# Antibody variants against 4a-hydroxytetrahydrobiopterin dehydratase

Target, from Betaproteobacteria: MAYNVKEIEEKLSLRCNTWSYIFPSIEKKFLTSNFDASIRMANEIAKIANHLDHHPELIFRHNALIIKTHTHSASGITDKDFDLAEKIDQLLST

Starting antibody Fv: VH: QVQLVQSGAEVKKPGASVKVSCKAFGYTFTKRKIHWVRQAPGQGLEWVGWINPVDGETNYAQKFQGRVTMTRDTSISTAYMELSRLRSDDTAVYYCARFADGTLGLGIWGQGTMVTVSS VL: DIQMTQSPSSVSASVGDRVTIACRASESKNSLINWYQQRPGKAPQLLIYATDYLVSGVPSRFSGSGSGTDFTLTINSLQPEDFATYYCQTFKRKSSTFGGGTKLEIK

The site lay on the target's helices, where hydrophobic I48, L52 and L91 sat among polar H51 and Q90, basic K11, R15, K47 and K87, and acidic E44, D79, D83 and E86. Antibody residues are labelled heavy or light, unlabelled residues belong to the target, and numbering is sequential along each chain. All structures and binding outcomes were computed, not measured. Each trial modified the incumbent, the best design up to that point.

## Trial 1: light S31I + light F91D

With light S31I + light F91D, predicted affinity increased, and the pair was kept. In CDR-L3, phenylalanine had only grazed H51, whereas aspartate formed a salt bridge with K87. Light position 31, in CDR-L1, remained marginal to H51, and heavy L104 lost contact with I48. The new charge pair plausibly explained the gain, although neither change was tested alone.

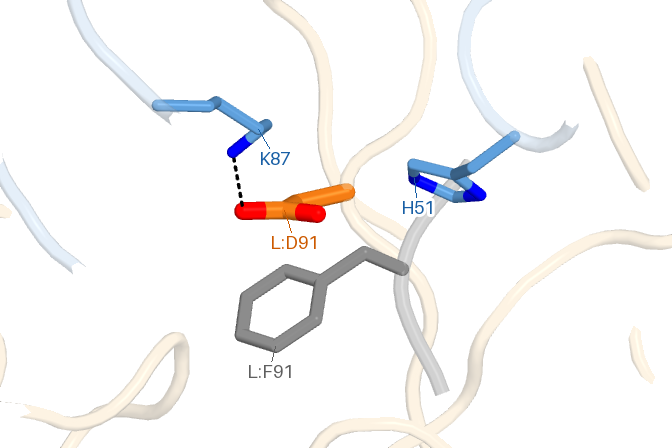
Light F91D is shown near H51 and K87, with the old side chain gray, the new one orange and target residues blue. Each close-up shows one of several predicted models, with close polar atoms joined by dashes; only those that persist from model to model count as bonds in the text.

## Trial 2: heavy L104E

Heavy L104E was computed to be strongly unfavorable and was dropped. This CDR-H3 leucine had rested against Q90 and L91; with glutamate, the antibody could not be placed reliably. Burying a charge beside hydrophobic L91 was probably costly.

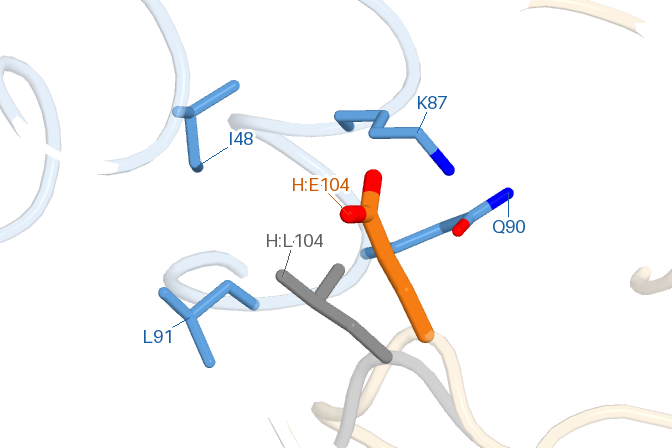
Heavy L104E is overlaid on the earlier design's pose, beside I48, K87, Q90 and L91.

## Trial 3: heavy K33D + light T90Q

Under heavy K33D + light T90Q, the modelled interface deteriorated sharply, so the incumbent stood. The CDR-H1 lysine had formed a salt bridge with E86, while the CDR-L3 threonine had hardly reached H51. No dependable binding geometry emerged. Repulsion between aspartate and E86 was a likely cause, but the glutamine may have contributed.

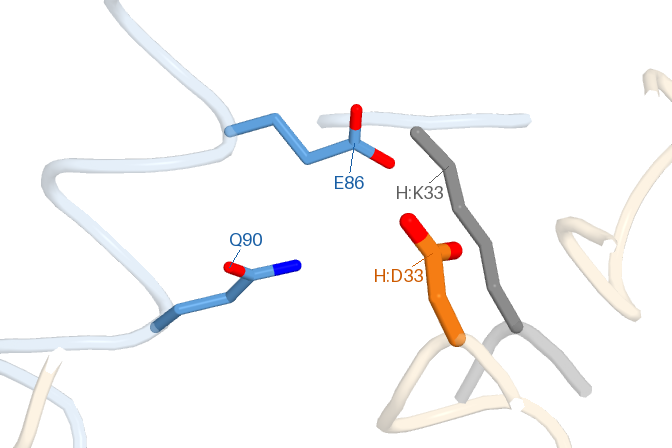
Heavy K33D is shown with E86 and Q90.

## Trial 4: light D91G

Light D91G greatly decreased predicted affinity and was discarded. Glycine removed the carboxylate that had paired with K87, and the complex's arrangement became uncertain. This supported a role for the salt bridge, though added CDR-L3 flexibility could also have hurt.

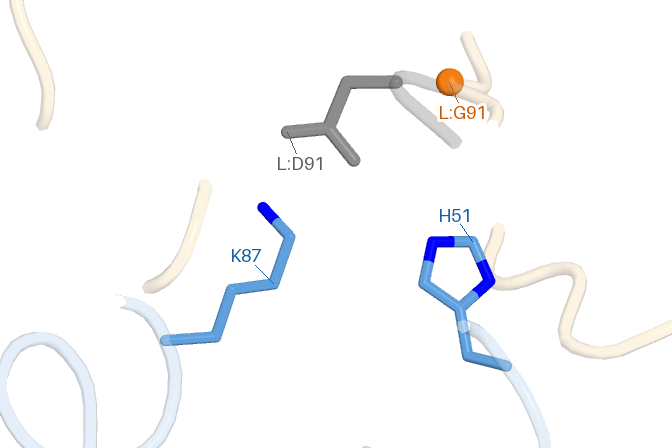
Light D91G is overlaid on the earlier design's pose, beside H51 and K87.

## Trial 5: heavy N52M

Heavy N52M improved the modelled interface markedly and entered the incumbent. In CDR-H2, asparagine had merely brushed R15, while methionine packed against it. Heavy L104 also regained I48. Arginine has a hydrocarbon stem beneath its charged tip, which probably suited the flexible, nonpolar methionine.

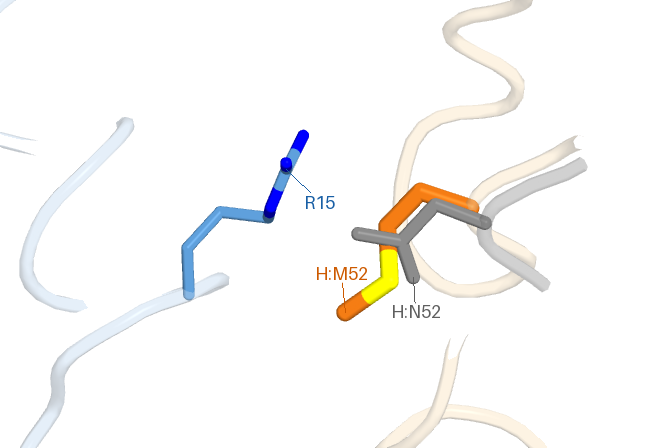
Heavy N52M is shown beside R15.

## Trial 6: heavy T103S + light L32G

After heavy T103S + light L32G, predicted affinity decreased steeply, and neither was kept. In CDR-H3, serine preserved the backbone hydrogen bond to Q90. In CDR-L1, glycine kept its backbone bond to H51 but lacked leucine's packing against K47 and H51. The bridge from light D91 to K87 also disappeared, although light R93 gained one to D83. Losing the leucine seemed the likelier cause, but the changes were not separated.

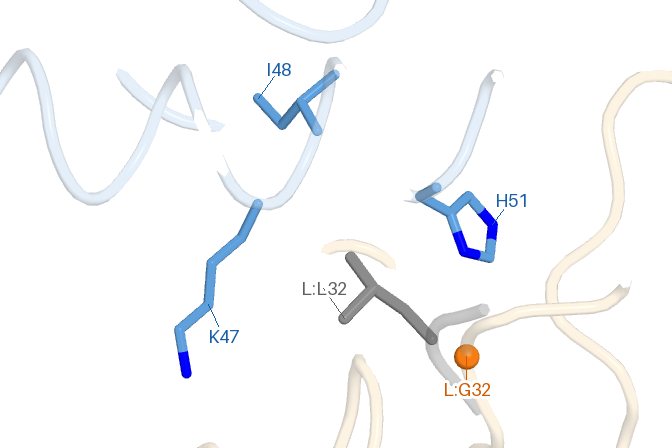
Light L32G appears with K47, I48 and H51.

## Trial 7: heavy R32Y

Heavy R32Y left predicted affinity essentially unchanged and was not adopted. The CDR-H1 arginine had hydrogen-bonded to Q90, which tyrosine scarcely contacted, and light K92 lost its packing on H51. The arginine's bond appeared dispensable.

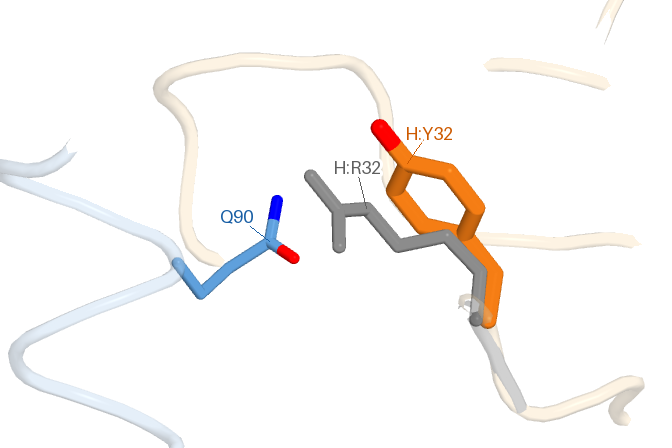
Heavy R32Y is shown beside Q90.

## Trial 8: light Y49A

Light Y49A was computed to be unfavorable, leaving the incumbent in place. This framework tyrosine had lain against L91, whereas alanine made no lasting contact. Heavy L104 also shifted from I48 and L91 toward K87, and light Y53 stopped packing against E44. The ring thus seemed to support neighboring contacts as well as its own.

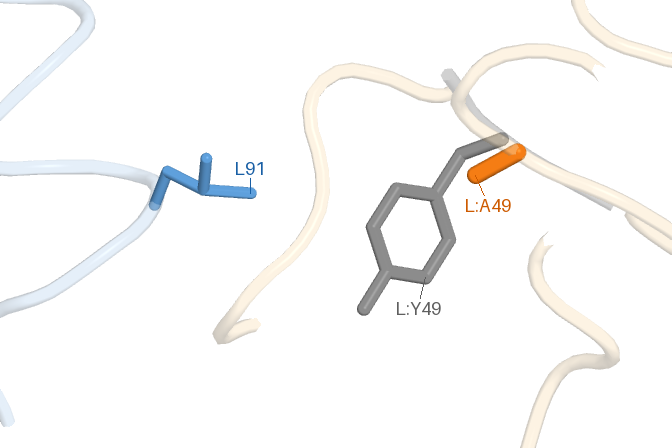
Light Y49A appears with L91.

## Trial 9: light R93P

Light R93P increased predicted affinity and was carried forward. The CDR-L3 arginine had held no consistent target partner, but proline nestled against L52 and D83, while light K94 lost its packing on D79. The compact ring probably fitted this surface better, and its restricted backbone may have steadied the loop.

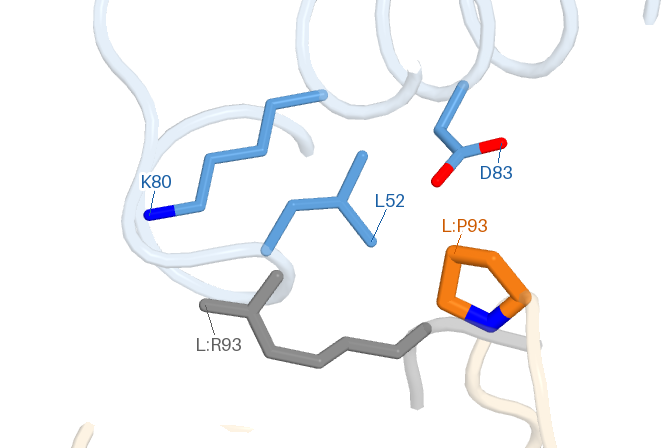
Light R93P is shown with L52, K80 and D83.

## Trial 10: light K92H

With light K92H, the modelled interface deteriorated severely, and the change was rejected. The CDR-L3 lysine had packed against H51 and hydrogen-bonded to its backbone. Histidine sustained neither interaction, perhaps because it lacked the reach. Gains elsewhere, including a salt bridge from light D52 to K47, did not compensate.

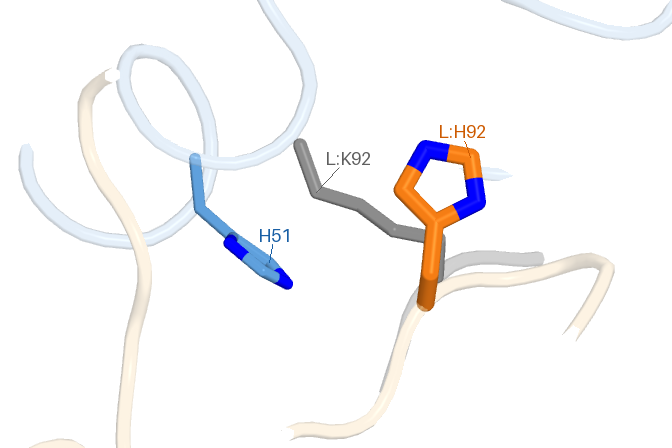
Light K92H is shown beside H51.

## Trial 11: light Y49I

Light Y49I decreased predicted affinity, so tyrosine stayed. Like alanine, isoleucine failed to hold L91. Light Y53 disengaged from E44, and heavy G102 lost its backbone bond to Q90. Hydrophobicity alone therefore seemed insufficient at this framework position, where tyrosine's length and flat shape probably mattered.

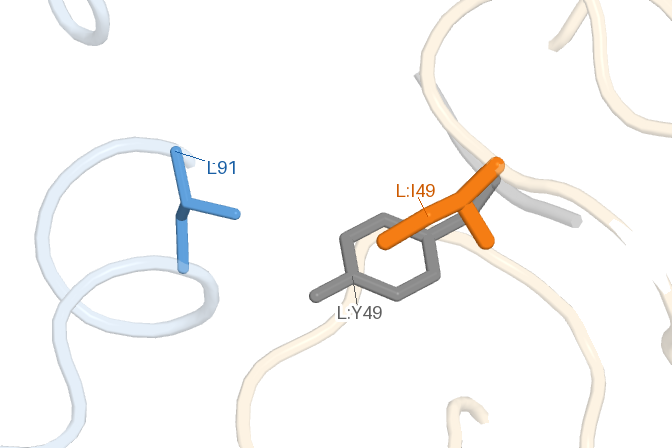
Light Y49I appears with L91.

## Trial 12: heavy A100H

Heavy A100H was computed to be roughly neutral, and the incumbent remained. Both residues hydrogen-bonded to Q90 through the CDR-H3 backbone, which probably explained why the side chain mattered little.

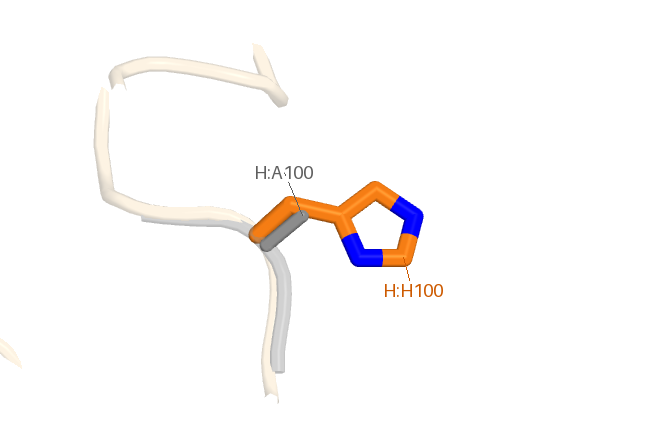
Heavy A100H is shown with no target residue near enough to draw.

## Trial 13: heavy E57K + heavy L104I

Heavy E57K + heavy L104I brought a large decrease in predicted affinity and was set aside. The CDR-H2 glutamate had formed salt bridges with K11 and R15. Lysine paired with D79 instead but put positive charge near R15, and heavy M52 lost its hold on that arginine. In CDR-H3, isoleucine retained L91 while trading I48 and Q90 for K87. Either charge reversal or altered branching could have been responsible.

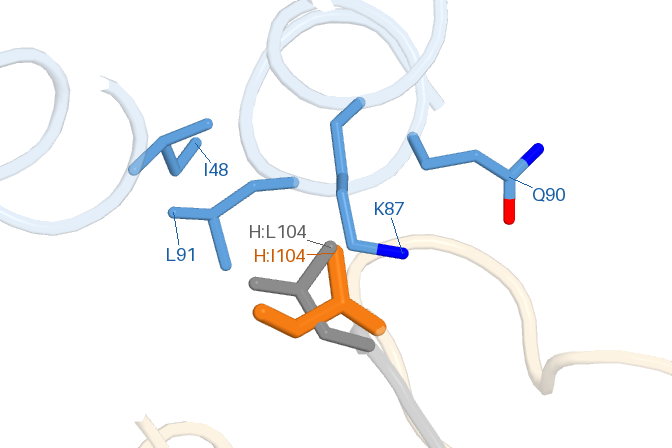
Heavy L104I is shown with I48, K87, Q90 and L91.

## Trial 14: heavy F99S + light L32N

With heavy F99S + light L32N, the modelled interface deteriorated, and both were dropped. Serine in CDR-H3 still touched Q90, but heavy A100 and heavy L104 lost their contacts there, and heavy E57 lost K11. Asparagine in CDR-L1 kept H51 and replaced packing on K47 with a hydrogen bond to its backbone. Reduced nonpolar bulk at either position may have outweighed the new polar contacts.

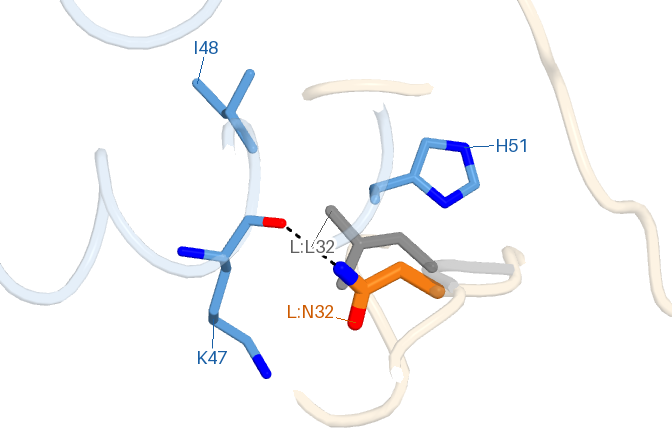
Light L32N appears with K47, I48 and H51.

## Trial 15: heavy G102N + light N30H

After heavy G102N + light N30H, predicted affinity held about level, so the incumbent was retained. The CDR-H3 asparagine kept glycine's backbone bond to Q90 and added hydrogen bonds to the backbones of L91 and S93. The CDR-L1 histidine preserved packing on N50 and gained a backbone bond with H51, while light Y53 lost its bond to E44. New hydrogen bonds replace bonds to water, which may explain the lack of net gain.

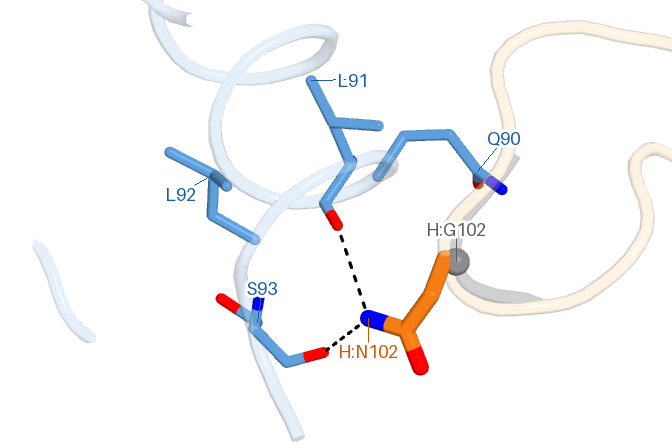
Heavy G102N is shown with Q90, L91, L92 and S93.

## Final design: heavy N52M + light S31I + light F91D + light R93P

The best design overall: VH: QVQLVQSGAEVKKPGASVKVSCKAFGYTFTKRKIHWVRQAPGQGLEWVGWIMPVDGETNYAQKFQGRVTMTRDTSISTAYMELSRLRSDDTAVYYCARFADGTLGLGIWGQGTMVTVSS VL: DIQMTQSPSSVSASVGDRVTIACRASESKNILINWYQQRPGKAPQLLIYATDYLVSGVPSRFSGSGSGTDFTLTINSLQPEDFATYYCQTDKPKSSTFGGGTKLEIK

Its complex was confidently modelled, and its predicted interface was much improved over the start.

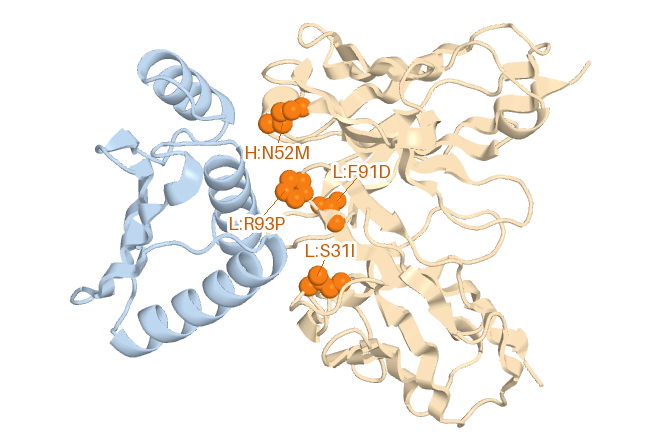
The whole final complex is shown with the target pale blue, the antibody pale orange and side chains differing from the start as orange spheres.

## What the predictions favored

The predictions favored complementary charges: light D91 opposite K87, heavy D55 and heavy E57 near R15, and heavy K33 opposite E86. Of these, only light D91 was changed alone.

They also favored closely fitted packing: methionine at heavy 52 against R15, leucine at heavy 104 against I48 and L91, tyrosine at light 49 against L91, and proline at light 93 against L52 and D83. Around H51, they preferred a long hydrogen-bond donor at light 92 and, judging from paired changes, leucine at light 32. Q90 was held largely by the CDR-H3 backbone, and larger side chains at heavy 100 and heavy 102 brought no evident benefit.

The changes to avoid, by these predictions, were placing a negative charge at heavy 104, shortening light 49 or light 92, removing the acid at light 91 and, less certainly, reversing the charge at heavy 33 or heavy 57.